Researcher: An arginine on one of the target's helices has several binder side chains gathered around it. The target is the ribonuclease VapC from Actinomycetes, and the design is an 82-residue minibinder.

Target: MSGLLLDTHVLLWLLDDNPRLGADARKRIAASAAVYVSAASTSELAIKAAIGKLTLPDDLDEAIDRSALRDLPVTRHHTLASDLTALPHKDPIDALLVAQAKTERLTLLTADAKLLRVLPDAVDARR

Starting binder: SRERVREAFDRSREILEKYPALRKIISFGQRVFDAGDLEAALAYFERISALYRSEPPSEEVRDFLEALAILIKALDELRRSQ

Structure prediction before any mutation:
């Protein structure tokens, strides 16, 4: 069974025990031996917090560890495999997450309907 | 029995009263169990327990491992009875 890669919103929903994270997604996260958080996602959160677009959870690093989430570093292999032009909304973080999921053979868990339409292997986090 | 599992969840939250972040982890696993997936809930708590057994000792770590042990035992007993 392949591991899971959480997109940035799904990470936040997991850490907050947010009911928007669906029952099937919770089951997949619980059953998976390896659930990853990308450095791309934590970088996105840090940037958005610095420019006032969100408030980071206190002790984000510790919360990730407590949830037994695995770190996924961003490598040159991931960045060079990123293809912004293949995505419907040209989000550079999403392009990188998609490239990491493909390169590392992980299942991307996302709530983004546009990504779900073009990525048949991605799993809908709302279900 | 499912009653014993429910009691185990209650007991685990009592043990973790002063650790709200850890109680969220218990609640996540309980939502999985309540949705009918005993195996996924058990696997989740076993994975978390294995991680914390390698952590430096502390009161928080000891309390969490105690709570997880109670849950894992109750869930495993329920699994064996089905």
């Amino acid at each position: 069974m392949s591991g899971l890669l959480l997109d940035t919103h799904v990470l936040l929903w997991l850490l907050d025990d947010n009911p928007r994270l669906g029952a099937d997604a919770r089951k997949r996260i619980a059953a998976s031996a390896a659930v990853y958080v990308s450095a791309a996602s934590t970088s996105e959160l840090a940037i958005k917090a610095a420019i006032g677009k969100l408030t980071l959870p206190d002790d984000l690093d510790e919360a990730i560890d407590r949830s037994a989430l695995r770190d996924l570093p961003v490598t040159r292999h991931h960045t060079l495999a990123s293809d912004l032009t293949a995505l419907p909304h040209k989000d550079p973080i999403d392009a990188l997450l998609v490239a990491q999921a493909k390169t590392e053979r992980l299942t991307l868990l996302t709530a983004d309907a546009k990504l779900l339409r073009v990525l048949p292997d991605a799993v809908d986090a709302r279900r | 029995s499912r009653e014993r599992v429910r009691e185990a969840f209650d007991r685990s939250r009592e043990i973790l009263e002063k650790y709200p972040a850890l109680r969220k982890i218990i609640s996540f696993g309980q939502r999985v169990f309540d949705a009918g997936d005993l195996e996924a809930a058990l696997a989740y708590f076993e994975r978390i327990s294995a991680l914390y057994r390698s952590e430096p000792p502390s009161e928080e770590v000891r309390d969490f491992l105690e709570a997880l042990a109670i849950l894992i035992k109750a869930l495993d007993e329920l699994r064996r009875s089905q």

How do they meet?

Modeller: Every structure and binding outcome here is computed, not measured. That arginine is the target's Arg66, contacted by the binder's Leu22, Ile25, Tyr52 and Glu60. The binder's second and third helices also cover the target's stretch from Arg26 to Ala33. Each round makes swaps in the binder and is compared with the baseline, the best design so far.

Researcher: Take alanine 40 to lysine, alanine 43 to arginine and leucine 51 to isoleucine. The old residues touch the target's Ala31, Ala30 (faintly) and Ala68, respectively. Does the prediction say this hurts or helps binding?

Modeller: It hurts badly, leaving no reliable docking. Long, charged side chains may crowd the target's alanines, but the swaps can't be judged separately.

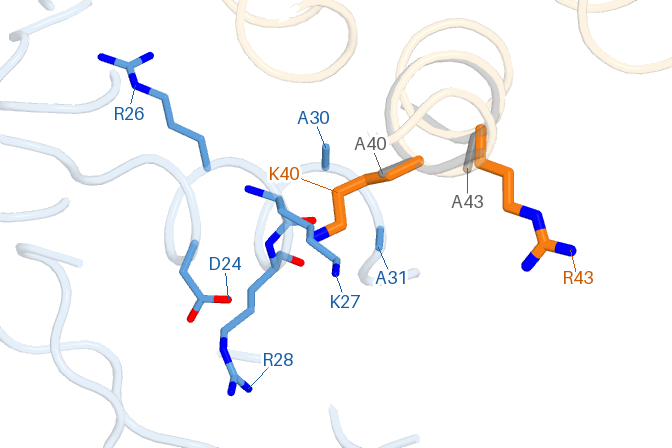
Alanine 40 to lysine and alanine 43 to arginine, overlaid on the earlier pose near the target's Ala30 and Ala31, with old side chains gray, new ones orange and target residues blue. The close-ups each come from a single predicted structure, whose polar contacts are dashed; the description keeps to bonds found in a majority of the models.

Researcher: Suppose the baseline acquires tyrosine 44 to methionine and leucine 51 to methionine, replacing residues against the target's Ala30 and Ala68. Which way would predicted binding move?

Modeller: Far downward, most likely, with no dependable pose. Flexible methionines may fit this surface less snugly.

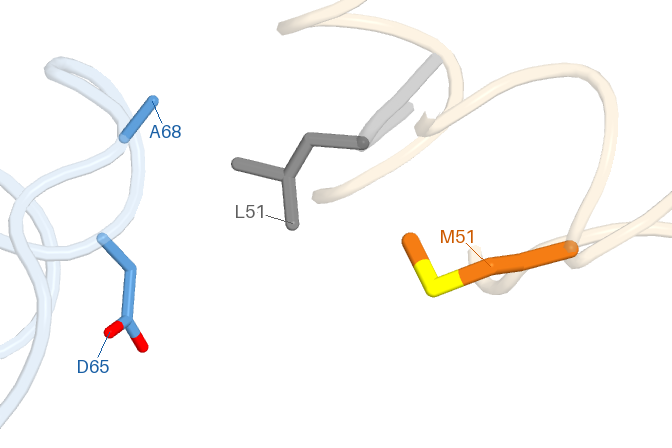
Leucine 51 to methionine, overlaid on the earlier pose near the target's Asp65 and Ala68.

Researcher: Would you expect alanine 43 to phenylalanine with tyrosine 44 to valine to destabilise the complex? Ala43 grazes the target's Ala30, and Tyr44 rests on it.

Modeller: Yes, it is likely much destabilised, and its arrangement is uncertain. Moving the ring along the helix may create both a bump and a gap.

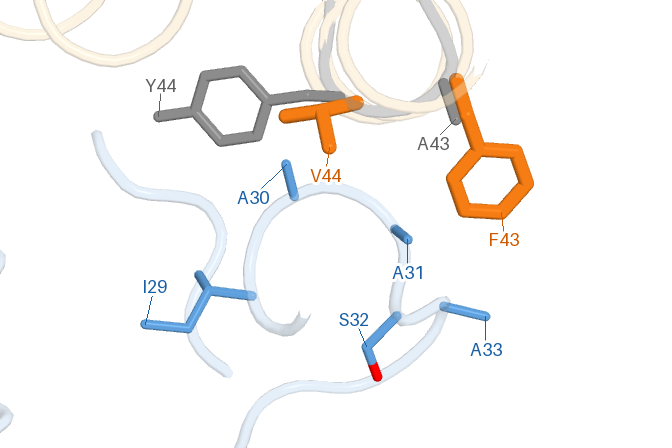
Alanine 43 to phenylalanine and tyrosine 44 to valine, overlaid on the earlier pose near the target's Ala30 and Ala31.

Researcher: Next are isoleucine 25 to leucine, against the target's Arg66, and alanine 43 to glutamate, at the edge of its Ala30. Is predicted binding up, down or flat?

Modeller: Down. Leu25 touches the target's Arg66 and Ser67, while Glu43 only skims its Ala30 and Ala31, and the binder's Ala40 loses Ala31. A charge with no partner may be the cost, though the leucine could contribute.

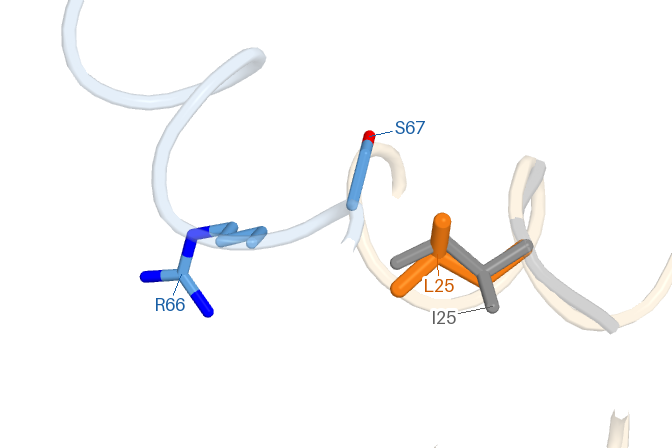
Isoleucine 25 to leucine, with the target's Arg66 and Ser67.

Researcher: Ala21 just brushes the target's Arg66. Is alanine 21 to glutamate predicted to hurt or help?

Modeller: It helps greatly, and becomes the baseline. Glu21 lies against Arg66 and forms a salt bridge with it, so added reach and opposite charge probably explain the gain. The binder's Val32 also picks up the target's Lys27, while salt bridges to the target's Asp16 and Lys27 drop out.

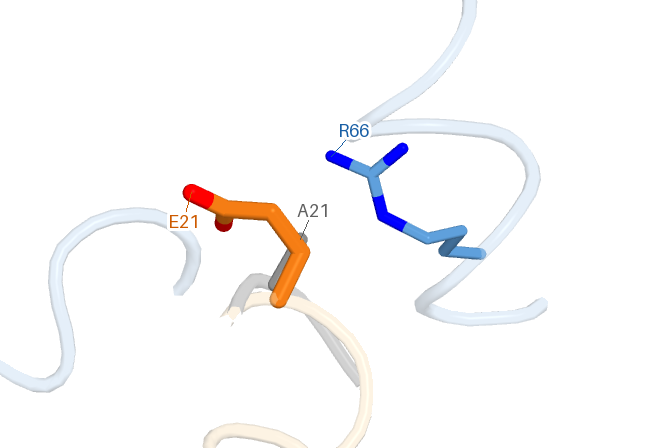
Alanine 21 to glutamate, with the target's Arg66.

Researcher: Imagine arginine 2 to lysine and tyrosine 52 to tryptophan. Arg2 has no lasting target contact, and Tyr52 now only grazes the target's Arg66. Where would predicted binding go?

Modeller: Probably nowhere, so neither swap is kept. Lys2 stays clear of the target. Trp52 sits more fully against Arg66, as a broad ring can, without evident benefit.

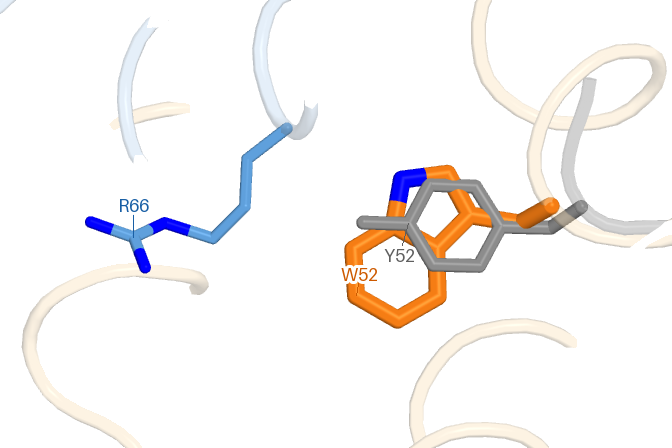
Tyrosine 52 to tryptophan, with the target's Arg66.

Researcher: Consider valine 32 to isoleucine, aspartate 37 to glutamine and arginine 47 to glutamine. Val32 touches the target's Arg26, Lys27 and Ala30, and Asp37 its Lys27. Arg47 hydrogen-bonds to the target's backbone at Ile29, Ala30 and Ser32, and touches Ala33. Would you expect destabilisation?

Modeller: Yes, likely severe, with no trustworthy pose. Arginine can donate hydrogen bonds to several carbonyls at a helix end, which shorter, neutral glutamine would struggle to match. The other swaps may matter too.

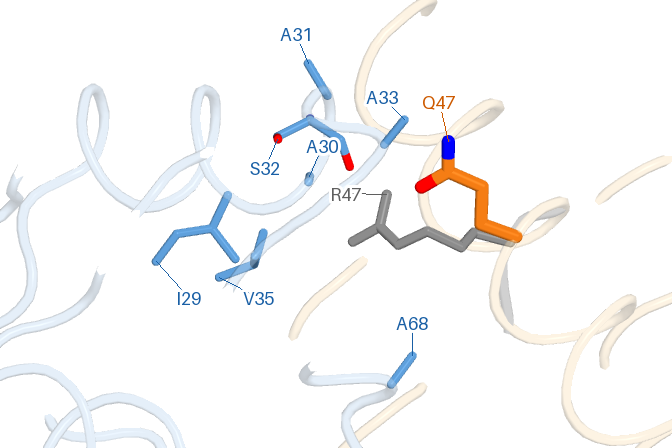
Arginine 47 to glutamine, overlaid on the earlier pose near the target's Ile29, Ala30 and Ser32.

Researcher: Ile48 rests on the target's Ser67. For isoleucine 48 to leucine, is the binding prediction up, down or flat?

Modeller: Sharply down. Leu48 only skims the target's Arg66, Ser67 and Ala68. The binder also loses Glu21's salt bridge, Phe28's contact with the target's Ala30 and Val32's with its Lys27. The side chains are the same size, so branching near the backbone seems to matter for seating the helix.

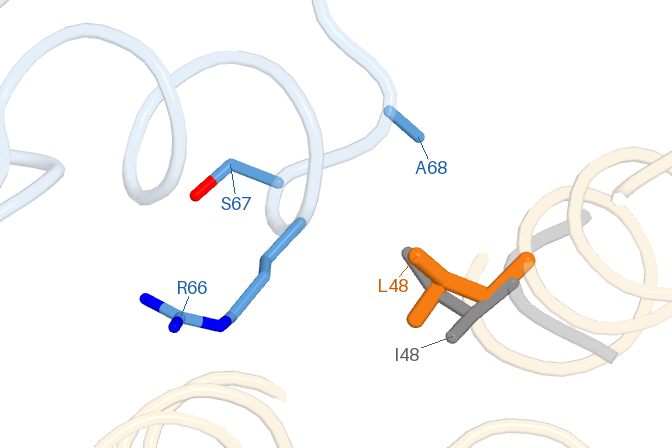
Isoleucine 48 to leucine, with the target's Arg66, Ser67 and Ala68.

Researcher: Phe28 nestles among the target's Leu14, Arg26, Ile29 and Ala30. Should phenylalanine 28 to isoleucine hurt or help?

Modeller: It is predicted to hurt heavily, leaving no convincing placement. Isoleucine is hydrophobic too, so this patch probably needs the ring's reach and flat shape as well.

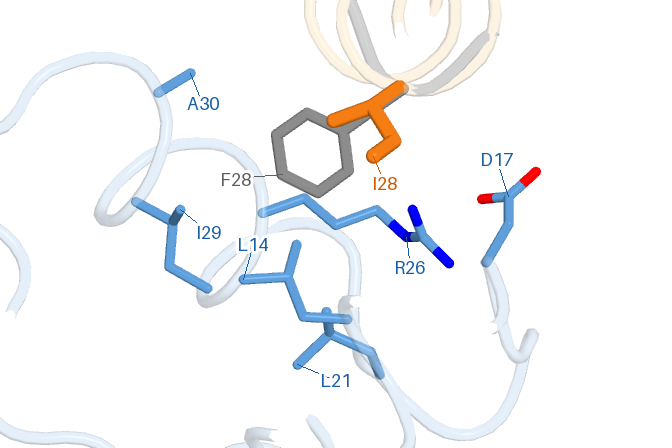
Phenylalanine 28 to isoleucine, overlaid on the earlier pose near the target's Leu14, Arg26, Ile29 and Ala30.

Researcher: What about phenylalanine 28 to tyrosine in that patch, arginine 31 to phenylalanine and leucine 51 to methionine? Arg31 forms a salt bridge with the target's Asp17 and lies against its like-charged Arg26. Leu51 touches its Ala68. Which way would predicted binding move?

Modeller: Steeply downward, most likely, and the docking is unresolved. Burying a hydroxyl or removing the salt bridge could be costly, but neither is tested alone.

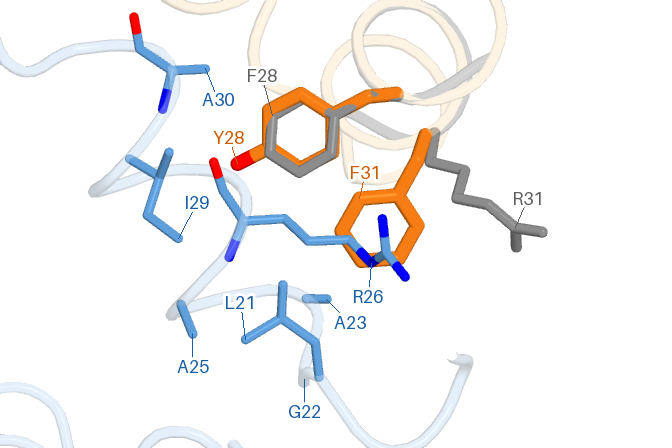
Phenylalanine 28 to tyrosine and arginine 31 to phenylalanine, overlaid on the earlier pose near the target's Leu21, Arg26 and Ile29.

Researcher: Now glutamine 30 to asparagine, leucine 51 to alanine and glutamate 55 to arginine. Only Leu51 has a steady target contact, with Ala68. Would you expect a less stable complex?

Modeller: No, it is likely stabilised, and all three join the baseline. Arg55 forms a salt bridge with the target's Glu62, Ala51 just grazes its Ala68, and Asn30 makes no steady contact. The binder's Tyr44 gains a backbone hydrogen bond with the target's Ala30 and Ile48 reaches its Ala68, while Arg47 leaves its Ala33. Reversing the charge near an acidic patch is a plausible cause, though shrinking residue 51 may also help.

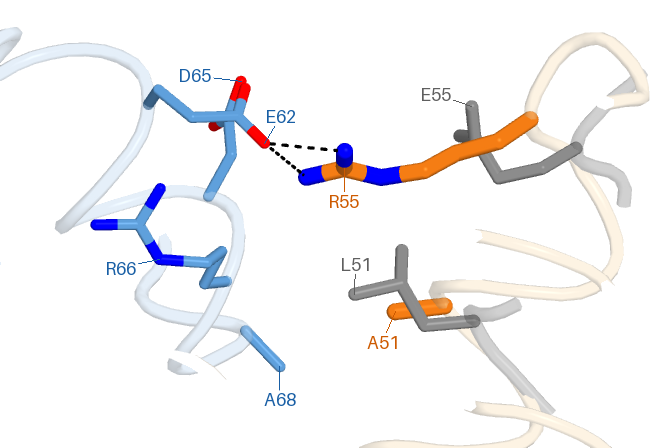
Leucine 51 to alanine and glutamate 55 to arginine, with the target's Glu62, Asp65 and Ala68.

Researcher: Arginine 47 to tyrosine and tyrosine 52 to serine replace the residues bonding to the target's backbone and leaning on its Arg66. Is predicted binding up, down or flat?

Modeller: Far down, with no credible pose. Tyrosine probably can't reproduce arginine's hydrogen bonds, and serine offers little packing surface. Either could be responsible.

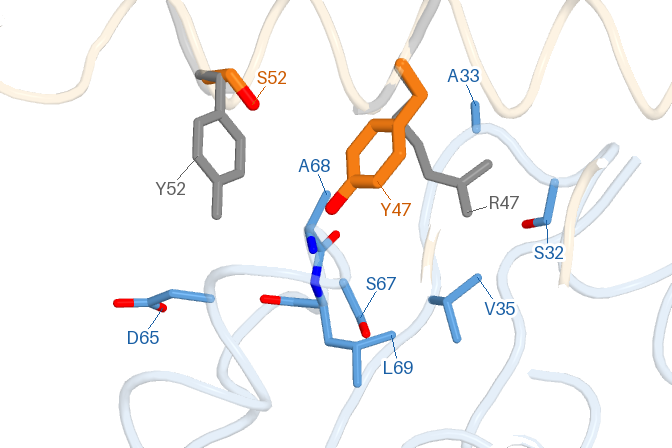
Arginine 47 to tyrosine and tyrosine 52 to serine, overlaid on the earlier pose near the target's Ser32, Ala33 and Ser67.

Researcher: Ile25 and Tyr52 both lie against the target's Arg66. Are isoleucine 25 to glutamate and tyrosine 52 to arginine predicted to hurt or help?

Modeller: They hurt greatly. Both new residues touch Arg66, but Glu25 forms no salt bridge, and Arg52 brings a like charge. The binder's Arg55 switches from the target's Glu62 to Asp65, Ala40 loses its Ala31, and Ala51 settles onto its Ala68. These positions may suit uncharged packing better.

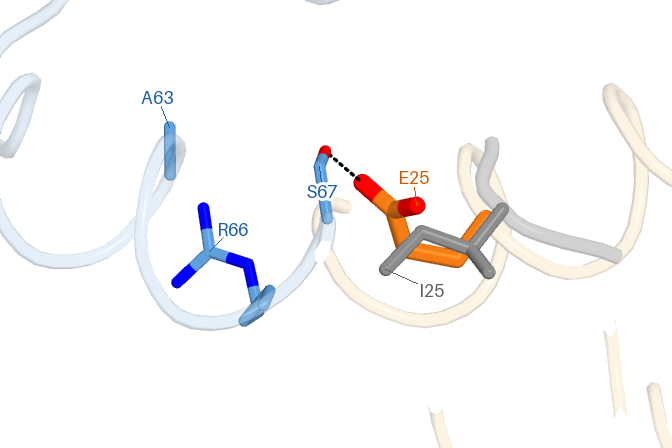
Isoleucine 25 to glutamate, with the target's Ala63, Arg66 and Ser67.

Researcher: Ala35 has no regular target contact. If the baseline acquires alanine 35 to serine, where would predicted binding go?

Modeller: Most likely it stays flat, and the baseline stands. Ser35 only brushes the target's Lys27, probably too lightly to count.

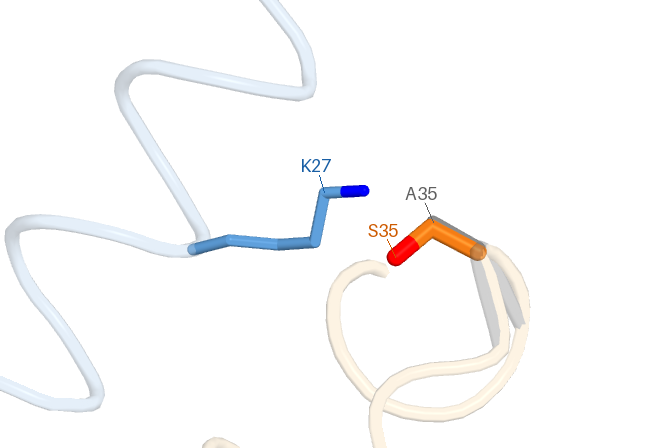
Alanine 35 to serine, with the target's Lys27.

Researcher: Pair alanine 35 to serine with tyrosine 52 to tryptophan, replacing the ring against the target's Arg66. Would you expect that to destabilise the complex?

Modeller: No, it is likely stabilised, and the pair enters the baseline. Ser35 again brushes the target's Lys27. Trp52 lies against Arg66 and hydrogen-bonds to its backbone, while the binder's Ala51 takes over from Ile48 against the target's Ala68. Serine alone changes little, which points to tryptophan or the combination. Tryptophan brings no gain in its earlier round, where that hydrogen bond is absent, so its value may depend on its neighbours.

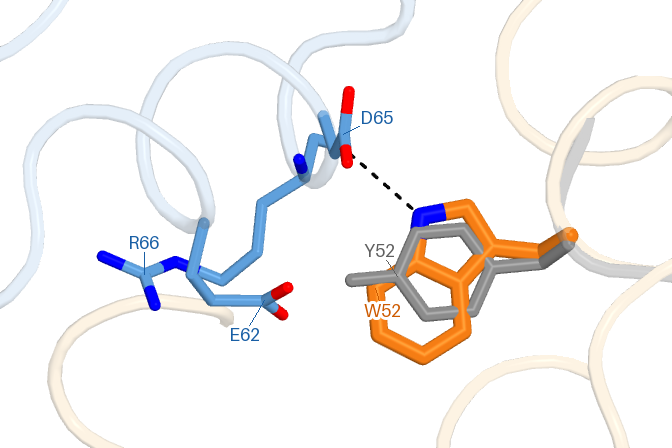
Tyrosine 52 to tryptophan, with the target's Glu62, Asp65 and Arg66.

Researcher: Take isoleucine 25 to tryptophan, serine 27 to asparagine and phenylalanine 28 to arginine. Ile25 touches the target's Arg66, Ser27 grazes its Asp17, and Phe28 meets its Leu14, Arg26 and Ile29. Is the binding prediction up, down or flat?

Modeller: Far down, without a reliable pose. Arg28 would put charge into a largely hydrophobic patch beside the target's Arg26, and Trp25 may be too bulky.

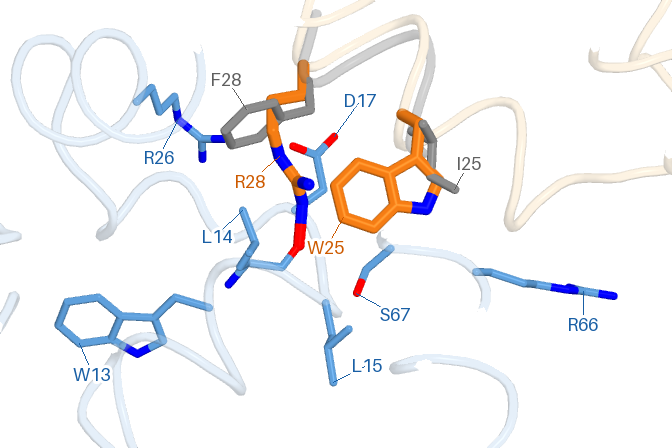
Phenylalanine 28 to arginine and isoleucine 25 to tryptophan, with the target's Leu14, Arg26 and Arg66.

Researcher: Phenylalanine 28 to lysine, arginine 31 to methionine and arginine 47 to lysine alter the contacts with the target's Leu14 patch, Asp17 and backbone, respectively. Should they hurt or help?

Modeller: They are predicted to hurt severely, leaving the docking uncertain. The ring and the salt-bridging charge both go, and lysine lacks arginine's spread of hydrogen-bond donors. The blame can't be apportioned.

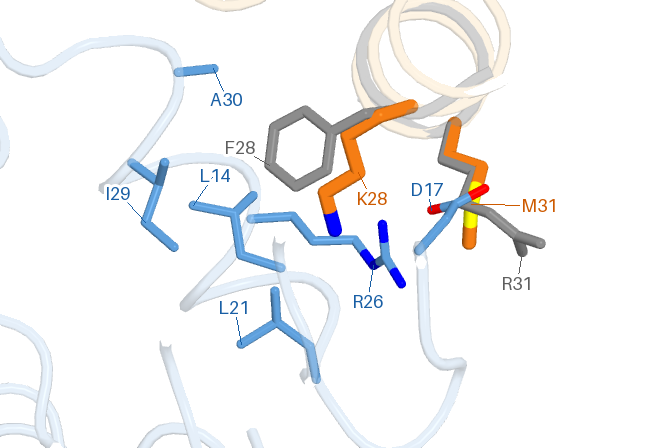
Phenylalanine 28 to lysine and arginine 31 to methionine, overlaid on the earlier pose near the target's Leu14, Asp17 and Arg26.

Researcher: Suppose serine 27 to valine, phenylalanine 28 to glutamine and arginine 47 to alanine, at the residues facing the target's Asp17, Leu14 patch and backbone. Which way would predicted binding move?

Modeller: A long way downward, most likely, with no settled pose. Glutamine is a poor match for a hydrophobic patch, and alanine's side chain can't hydrogen-bond, so two anchors probably fail together.

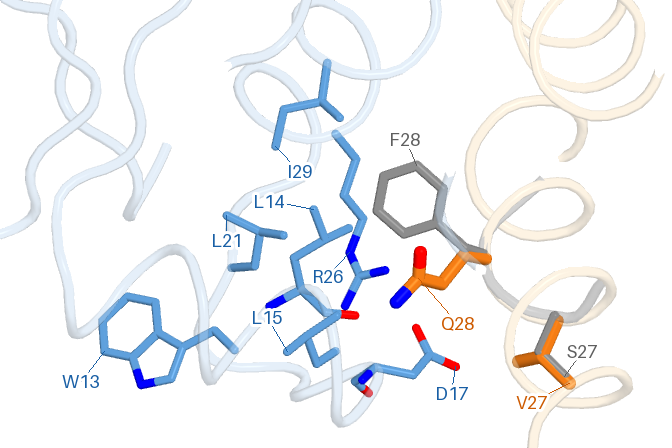
Phenylalanine 28 to glutamine and serine 27 to valine, overlaid on the earlier pose near the target's Leu14, Asp17 and Ile29.

Researcher: Which design comes out best?

Modeller: The one carrying Glu21, Asn30, Ser35, Ala51, Trp52 and Arg55. Its interface is modelled with confidence, and it is predicted to bind far better than the start.

Final binder: SRERVREAFDRSREILEKYPELRKIISFGNRVFDSGDLEAALAYFERISAAWRSRPPSEEVRDFLEALAILIKALDELRRSQ

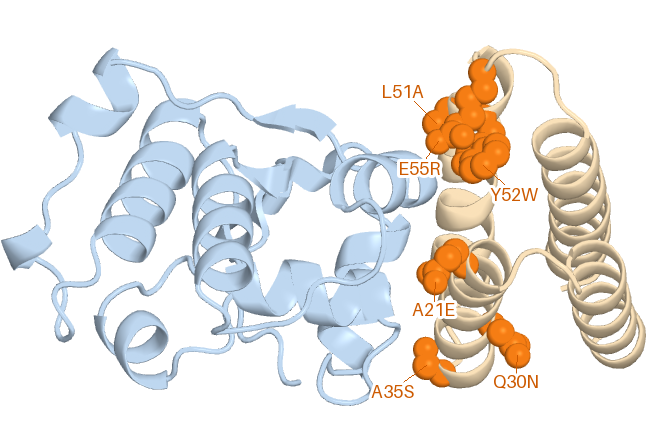
The whole final complex, with the target pale blue, the binder pale orange and side chains that differ from the start as orange spheres.

Researcher: So what does this target want from a binder?

Modeller: The predictions favor surrounding the target's Arg66 with an acid at binder position 21, hydrophobic Leu22 and Ile25, and an aromatic ring at 52, with tryptophan in the best design. They favor phenylalanine at 28 against the target's Leu14, Arg26 and Ile29, and isoleucine at 48 against its Ser67. The evidence is clearest at 21, 28 and 48, where single swaps have large effects.

Grouped swaps suggest keeping Arg47 for the target's backbone, Tyr44 against its Ala30 and Arg31 for its Asp17, and adding Arg55 for its Glu62 alongside a small residue at 51. The predictions argue against large or charged residues at 40 and 43, charges at 25 and 52, and assuming that one hydrophobic side chain can stand in for another at 28 or 48.